# Editing a minibinder against YpeA

The target was the YpeA protein from Candidatus Methanoplasma termitum.

Target sequence: MEIVRACEDDLPEILALQRLAFYDNSIRYGDPNMPPMPQTLDELRAESKGKVFLKAIENGKIVGTIRGHMDGEICRVSKVMVLPDHQNRGIAHKLLDAIEDEFRVRVFELKTGYLDDKNIHLYKKVGYVLTGEKFWETETLCFVRMRKEKNSPP

Starting binder sequence: QKISALEFFLRLDEVVEKQGNPKEIWRAFGAAFPKVYKRIGPKIPSPFGEIPEELAEELLEKLRKAKTLEEAQKAFEEFLEKLAQ

Folding the sequences together gives this model.
């Protein structure tokens, strides 16, 4: 398995993974909430112009992805997603390490579902801590913010 | 024959992206899921492990022919019900 930057030609596959990951989470947690996104491919292309996307590749296929972008001096990490049948193999951990290597900054932040205990546990293992902030991203999802502080960049 | 969930969403995206209102069609899919779940309960592992190709193609054809968002939502509901069986 390798982790590299995604390009524009990867976005259709990343979008399909995004839809699968959100629907699978709804089923796993028994949450009747609306699946999160009517995001179109054109909207994803527009988003990608301001962000670094990484892809995890196994046997020539994208099995995971992550995004990062700068917001002032903070790197915002988002959309950490791994195919359901490739989870619990440390792929999400490796994606988190890899996106941090793409940005030479001290502070990384992410948001995750308030009830997403599995992902919160993962983020704590990689050094993120809850900030105490809660907020609605959509009508159906309440998110919490987590933050990781690293050594100062060279 | 069966296809992966990822292949299913790739094919679904190809059909939906050719419509004049792809965002609204994705919202119709989102609306169908909790509706089906309320009716049959939350007893199921993911319906998207592997998908019967015939069932996927039935949905895609109904979406190509749908003239209203209500028809699209109904097609998604029927697909999810059959997949959960």
């Amino acid at each position: 398995m390798e982790i590299v930057r995604a390009c524009e030609d990867d976005l259709p596959e990343i979008l399909a993974l995004q839809r699968l990951a959100f629907y699978d989470n709804s089923i796993r947690y028994g949450d009747p909430n609306m699946p999160p996104m009517p995001q179109t491919l054109d909207e994803l292309r527009a988003e990608s112009k301001g962000k670094v996307f990484l892809k995890a590749i196994e046997n020539g296929k994208i099995v995971g992805t992550i995004r990062g972008h700068m917001d002032g001096e903070i790197c915002r990490v988002s959309k950490v997603m791994v195919l359901p049948d490739h989870q619990n193999r440390g792929i999400a951990h490796k994606l988190l390490d890899a996106i941090e290597d793409e940005f030479r900054v001290r502070v990384f932040e992410l948001k995750t579902g308030y009830l997403d205990d599995k992902n919160i546990h993962l983020y704590k293992k990689v050094g993120y801590v809850l900030t105490g902030e809660k907020f609605w991203e959509t009508e159906t999802l309440c998110f919490v913010r987590m933050r990781k502080e690293k050594n100062s960049p060279p | 024959q069966k296809i992966s969930a990822l292949e299913f969403f790739l094919r679904l995206d190809e059909v939906v992206e050719k419509q004049g209102n792809p965002k609204e069609i994705w919202r119709a899919f989102g609306a169908a899921f909790p509706k089906v779940y309320k009716r049959i309960g939350p007893k199921i592992p993911s319906p998207f492990g592997e998908i019967p190709e015939e069932l996927a193609e039935e949905l895609l054809e109904k979406l190509r022919k749908a003239k209203t968002l209500e028809e699209a939502q109904k097609a998604f509901e029927e697909f999810l019900e059959k997949l959960a069986q």

None of these binders was made or assayed, so every structure and binding outcome below is a computed prediction.

## Variant 1: E17K and S46T

With E17K and S46T together, predicted affinity seemed lower than that of the starting design, which remained the current lead. In the binder's first helix, Glu17 had hydrogen-bonded to the backbone of target Leu41, whereas lysine found no steady partner. In the binder's loop, Ser46 had hydrogen-bonded to target Asp24, which threonine only grazed. Binder Phe9 and Phe29 also lost contact with target Tyr23. Neither edit could be blamed individually.

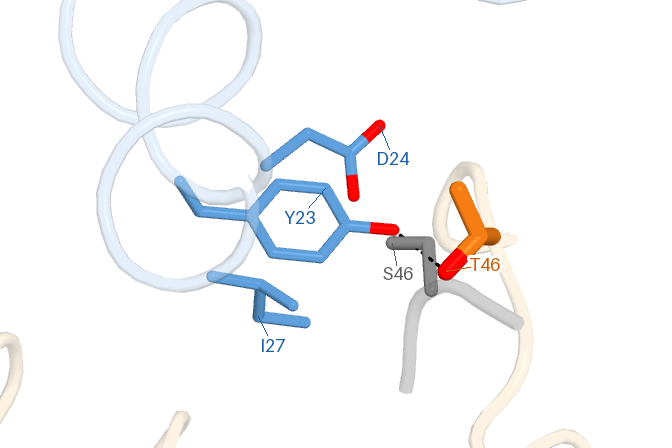
S46T beside target Tyr23, Asp24 and Ile27, with the old side chain gray, the new one orange and target residues blue. Throughout, dashed lines are the polar contacts of just the one model drawn; some don't hold up in repeat predictions, and the text doesn't count them.

## Variant 2: S4T and K23R

Per the model, S4T with K23R probably did not alter affinity, and neither was kept. Binder position 4, in a strand, made no lasting target contact as serine or threonine. In the second helix, Arg23 preserved lysine's positive charge, its salt bridge to target Glu43 and its contact with target Pro38.

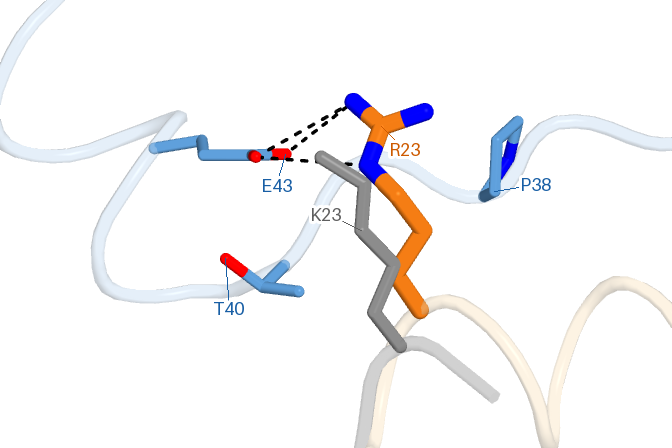
K23R beside target Pro38, Thr40 and Glu43.

## Variant 3: E17Q

When the binder underwent E17Q, its complex was predicted to form about as readily, so the current lead stood. Glutamine only brushed target Leu41, giving up the backbone hydrogen bond, and binder Ser46 lost its bond to target Asp24. Both bonds had also vanished in variant 1, suggesting that their loss alone did not explain that decline.

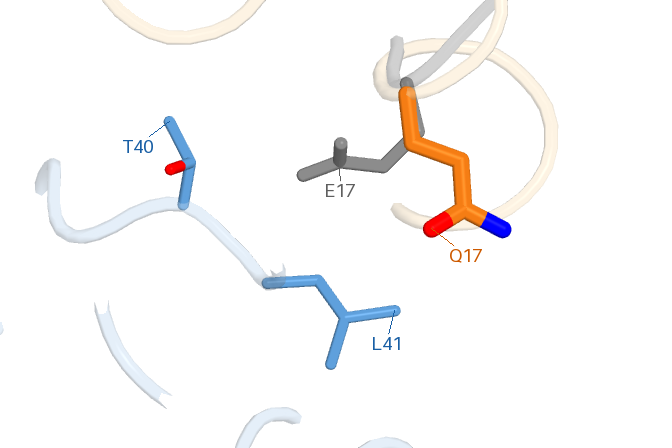
E17Q near target Thr40 and Leu41.

## Variant 4: P34I

The P34I variant's computed affinity appeared to match that of the current lead, and the edit was dropped. Proline, in the binder's second helix, had rested against target Pro32. The branched, hydrophobic isoleucine also reached Asn33 in the same target loop, without evident benefit.

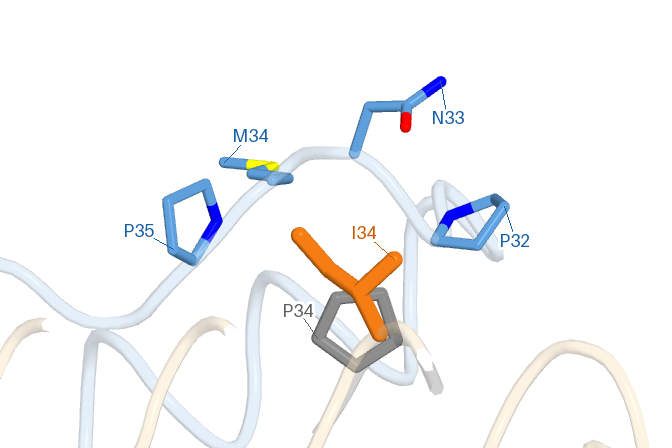
P34I alongside target Pro32, Asn33, Met34 and Pro35.

## Variant 5: P34K

According to the model, P34K probably boosted affinity, and this variant became the current lead. Lysine retained the contact with target Pro32, which binder Phe33 now met too, while binder Leu6 reached target Leu83. Removing proline can steady a helix, but isoleucine had removed it without a gain. Lysine's positive charge may have suited a target loop containing Asp31, although no salt bridge appeared.

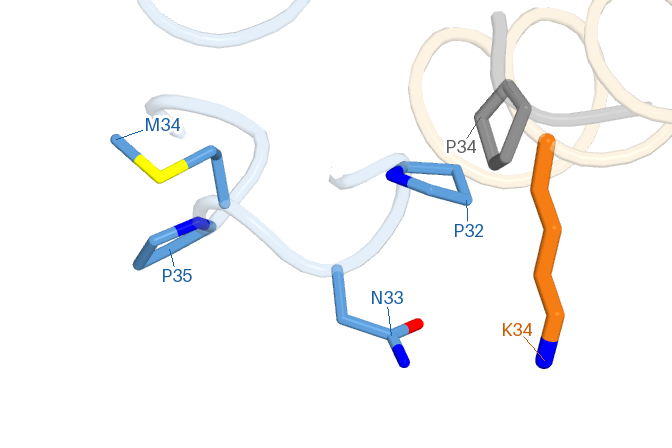
P34K alongside target Pro32, Asn33, Met34 and Pro35.

## Variant 6: I44L

With I44L added, the complex was expected to form more readily, and the edit joined P34K in the current lead. In the binder's loop, both isomers only skimmed target Tyr23 and Ile27. Binder Phe48 gained contact with target Tyr23 and left target Pro84, while binder Phe9 and Pro47 parted from that tyrosine. Different branching may have resettled the loop, but the direct contacts did not explain the gain.

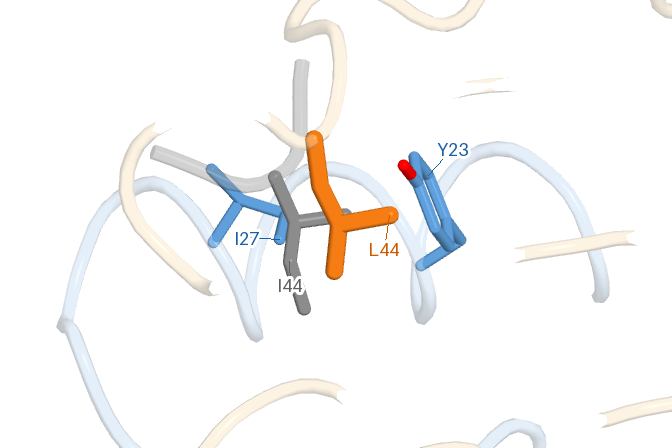
I44L near target Tyr23 and Ile27.

## Variant 7: K23R

Seemingly, K23R alone left predicted affinity level with that of the current lead, so lysine stayed. Binder Lys23 had lain against target Pro38, Thr40 and Glu43. Arginine surrendered that packing but kept the salt bridge to Glu43, hinting that the exact shape of the positive side chain mattered little.

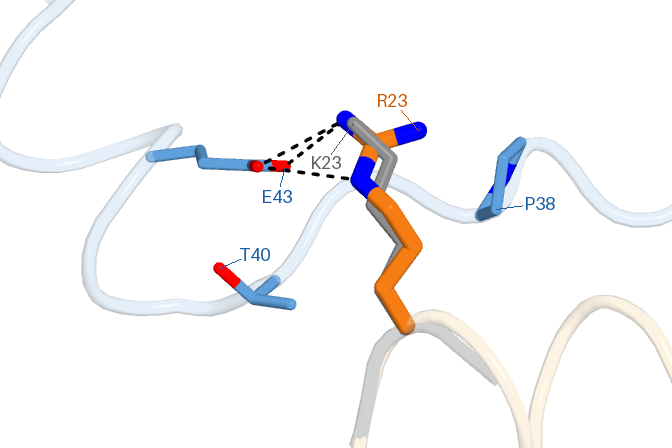
K23R with target Pro38, Thr40 and Glu43.

## Variant 8: E14K and F48M

Per the model, E14K with F48M probably raised affinity, and both entered the current lead. Binder position 14, in the first helix, had no steady target contact with either charge. In the loop, Phe48 had touched target Leu20 and Tyr23, whereas methionine kept only Tyr23. Its flexible chain may have fitted the ring better, or the charge reversal may have acted indirectly, but the edits were never separated.

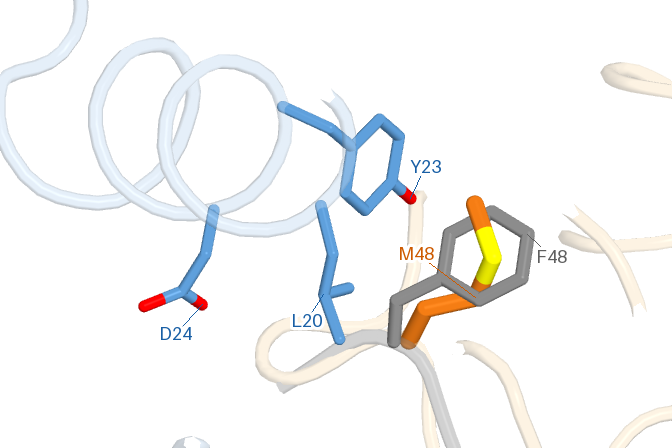
F48M beside target Leu20, Tyr23 and Asp24.

## Variant 9: R27E

After R27E, the complex was predicted to form as readily as before, and the edit was set aside. Arg27, in the binder's second helix, had only grazed target Pro36 and Pro38, while glutamate settled against Pro38. Those prolines offer no charged partner, which may be why reversing the charge made little difference.

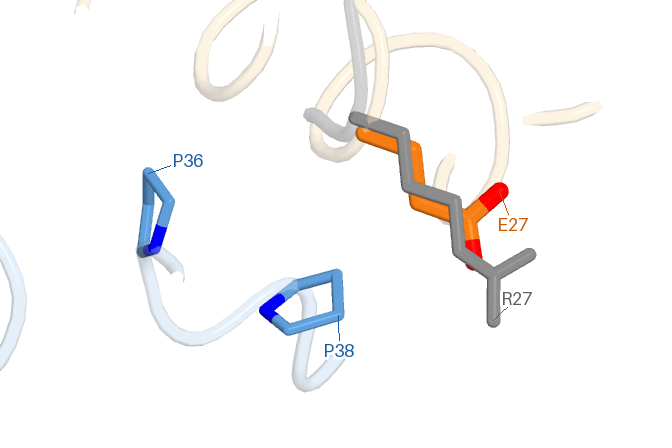
R27E near target Pro36 and Pro38.

## Variant 10: R27W

The R27W variant's modelled affinity looked about the same as that of the current lead, which kept arginine. Tryptophan leaned on target Pro38, while binder Leu6 lost target Leu83. Aromatic rings often stack well on proline, yet closer contact here brought no net gain with either tryptophan or glutamate.

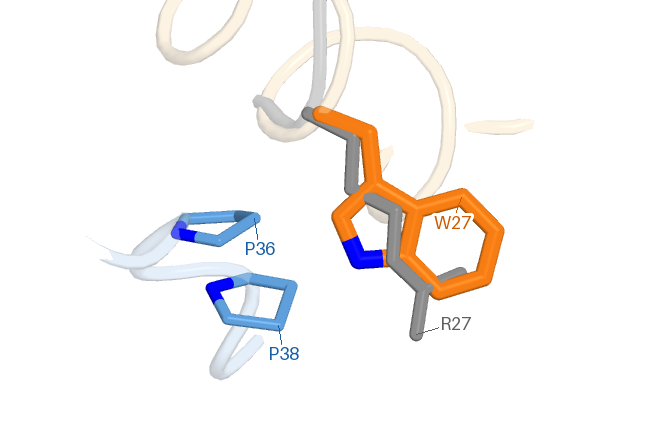
R27W near target Pro36 and Pro38.

## Variant 11: M48P

The model indicated that M48P probably lowered affinity, so methionine remained. Proline kept the contact with target Tyr23 and added target Leu20, so lost contacts did not account for the decline. Unlike phenylalanine and methionine, proline restricts the backbone and has little reach, which may have forced a poorer fit on the binder's loop.

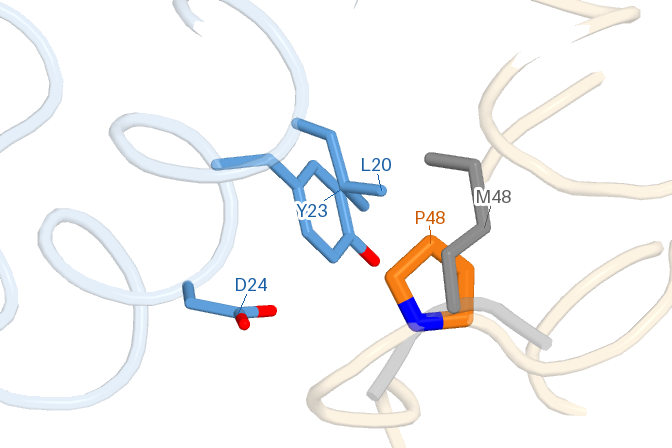
M48P beside target Leu20, Tyr23 and Asp24.

## Variant 12: L10K and D13I

With L10K and D13I in the binder's first helix, the complex was expected to form about as readily, and neither edit was retained. Lys10 kept leucine's contact with target Glu13 but lost target Ala16. Ile13 exchanged aspartate's salt bridge to target Arg19 for nonpolar contact with target Leu15 and Ala16. The new packing may have offset the lost charge pair.

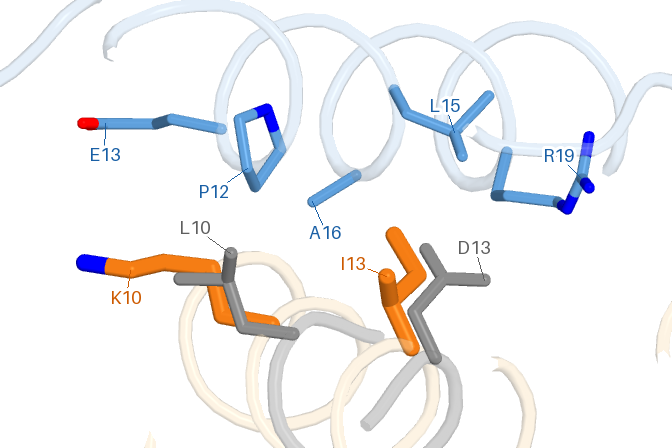
D13I and L10K among target Pro12, Glu13, Leu15, Ala16 and Arg19.

## Variant 13: L44M

The L44M variant seemingly equalled the current lead in predicted affinity and was not adopted. The longer methionine nestled against target Ile27, which leucine had only brushed. However, binder Ser46 lost that same partner, and binder Phe29 switched from target Met37 to Tyr23. Packing appeared to have been redistributed with little net effect.

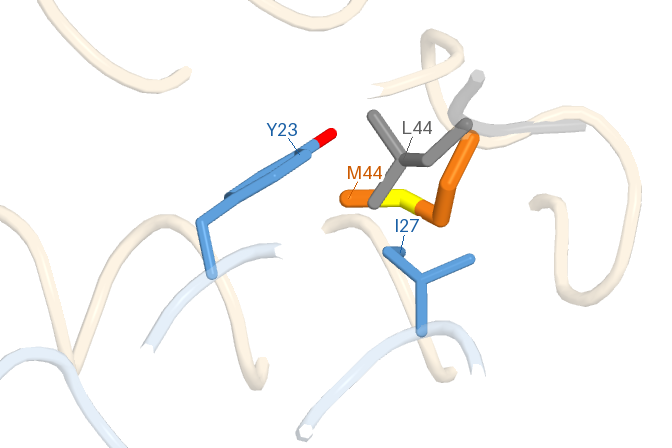
L44M near target Tyr23 and Ile27.

## Variant 14: L6M

Per the model, L6M probably left affinity unchanged, and leucine stayed. In the binder's first helix, Leu6 had covered a nonpolar patch formed by target Ala16, Leu17 and Leu83. Methionine extended to target Glu13 and Leu20 as well, while binder Leu10 lost that glutamate. Leucine may already have filled the patch adequately.

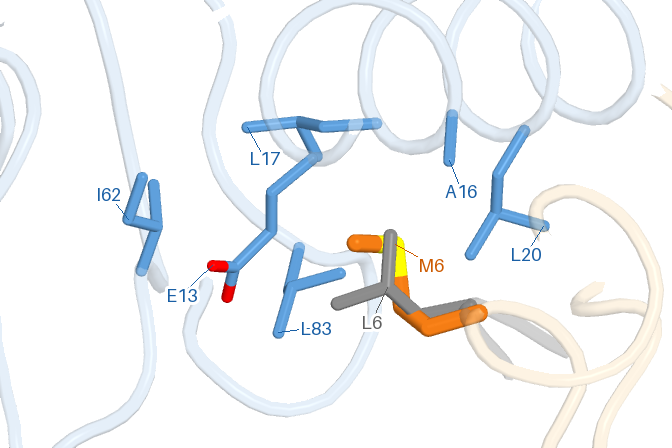
L6M among target Glu13, Ala16, Leu17, Leu20, Ile62 and Leu83.

## Variant 15: K34D and P47R

When the binder underwent K34D and P47R, its complex was predicted to form less readily, and both edits were discarded. Asp34 sat against target Pro32, which lysine only skimmed in the current lead, and Arg47 preserved the binder loop's contact with target Pro84. Binder Leu6, Phe29 and Ser46 lost target Leu83, Met37 and Ile27, respectively. A negative charge near target Asp31, or a loop loosened by losing proline, could have been responsible.

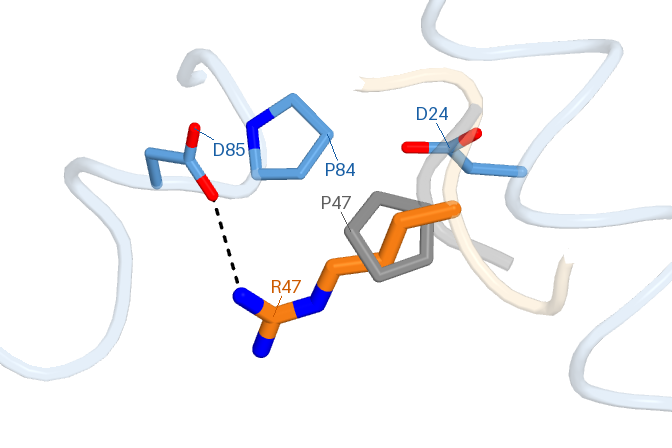
P47R near target Asp24, Pro84 and Asp85.

## Variant 16: L10M

The L10M variant's computed affinity seemed no different from that of the current lead, which was retained. Methionine lay against target Glu13 and Ala16 just as leucine had. This spot on the binder's first helix apparently accepted either hydrophobic side chain.

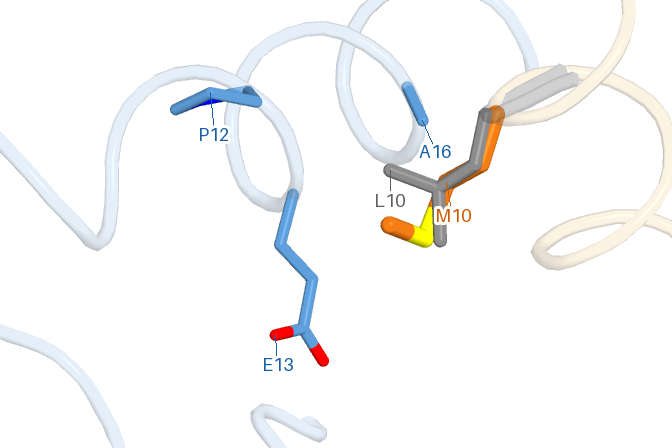
L10M beside target Pro12, Glu13 and Ala16.

## Variant 17: K34Y

According to the model, K34Y probably did not change affinity, so lysine was kept. Tyrosine rested on target Pro32 more fully than lysine had, while binder Leu10 lost target Glu13. That an uncharged ring could stand in for lysine argued against a strict need for positive charge here.

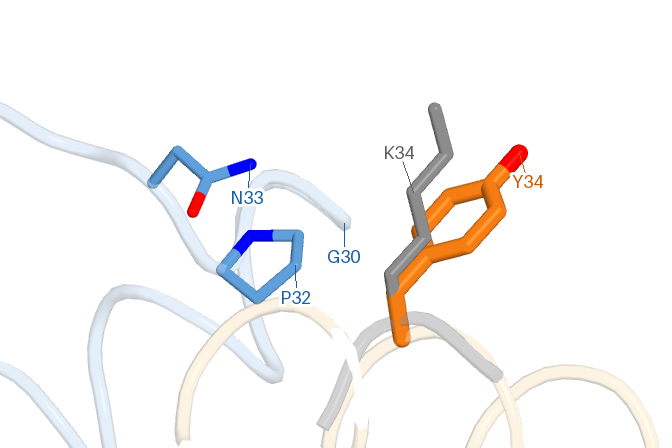
K34Y alongside target Gly30, Pro32 and Asn33.

## Variant 18: E17Q

With E17Q applied to the updated lead, the complex was expected to form as readily, and glutamate stayed. Glutamine remained against target Leu41 but lost the hydrogen bond to its backbone. As in variant 3, that bond appeared dispensable.

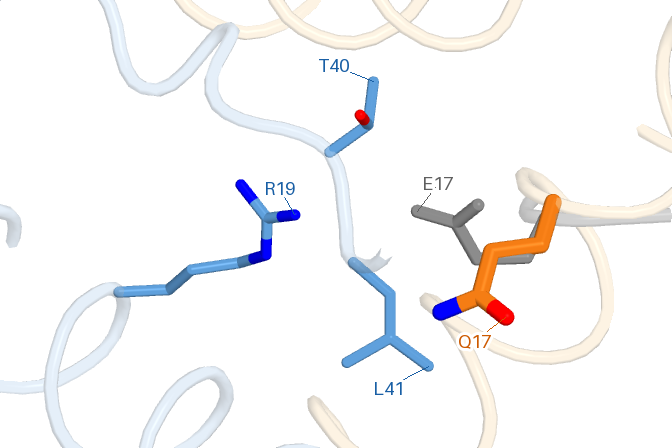
E17Q near target Arg19, Thr40 and Leu41.

## Variant 19: F29Y

Seemingly, the F29Y variant had the same predicted affinity as the current lead, and it was not carried forward. Phe29, in the binder's second helix, had pressed against target Met37. Tyrosine, with its added polar hydroxyl, lost that contact and only grazed target Tyr23, suggesting that the methionine contact contributed little.

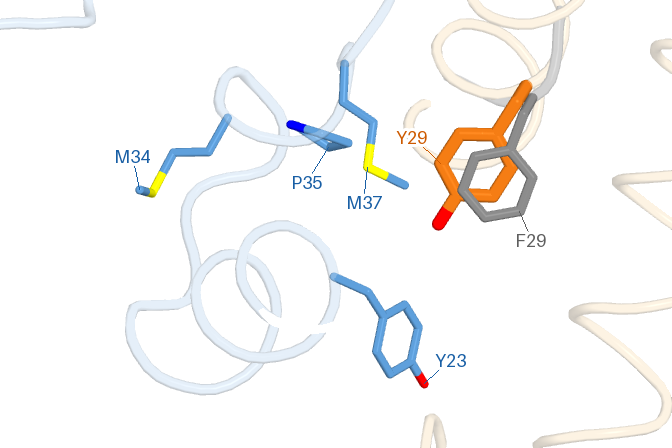
F29Y among target Tyr23, Met34, Pro35 and Met37.

## The final design: E14K, P34K, I44L and F48M

The best design was variant 8, which carried these four edits and was predicted to bind far better than the start, with a confidently modelled interface.

Final binder sequence: QKISALEFFLRLDKVVEKQGNPKEIWRAFGAAFKKVYKRIGPKLPSPMGEIPEELAEELLEKLRKAKTLEEAQKAFEEFLEKLAQ

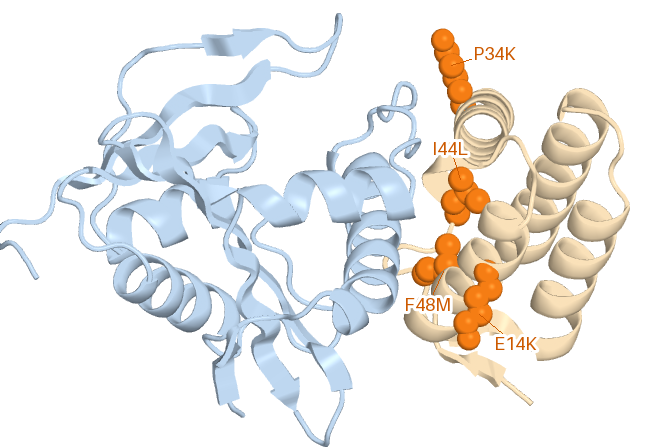
The whole final complex, with the target pale blue, the binder pale orange and side chains that differ from the start as orange spheres.

## What YpeA wants from a binder

The predictions favored a largely hydrophobic interface. In the binder's first helix, Ala5, Leu6, Phe9 and Leu10 covered the target surface around Ala16 and Leu20, and methionine served equally at positions 6 and 10. In the second helix, aromatic Trp26 met target Arg19, Met37 and Pro38, Phe33 met target Tyr23, Ser26 and Ile27, and Tyr37 met target Gly30 and Pro32. These three were never edited, so their importance was inferred from contacts alone.

Salt bridges joined binder Asp13 to target Arg19 and binder Lys23 to target Glu43. Arginine also worked at position 23, and isoleucine was tolerated at 13 alongside L10K. Binder position 17 accepted glutamate or glutamine, while position 27 accepted very different side chains.

The predicted gains came with lysine at binder position 34, where tyrosine later did as well, leucine at 44, and methionine at 48 paired with lysine at 14. The predictions disfavored proline at 48, E17K combined with S46T, and K34D combined with P47R. They also gave little reason to choose a side chain merely because it touched more of the target.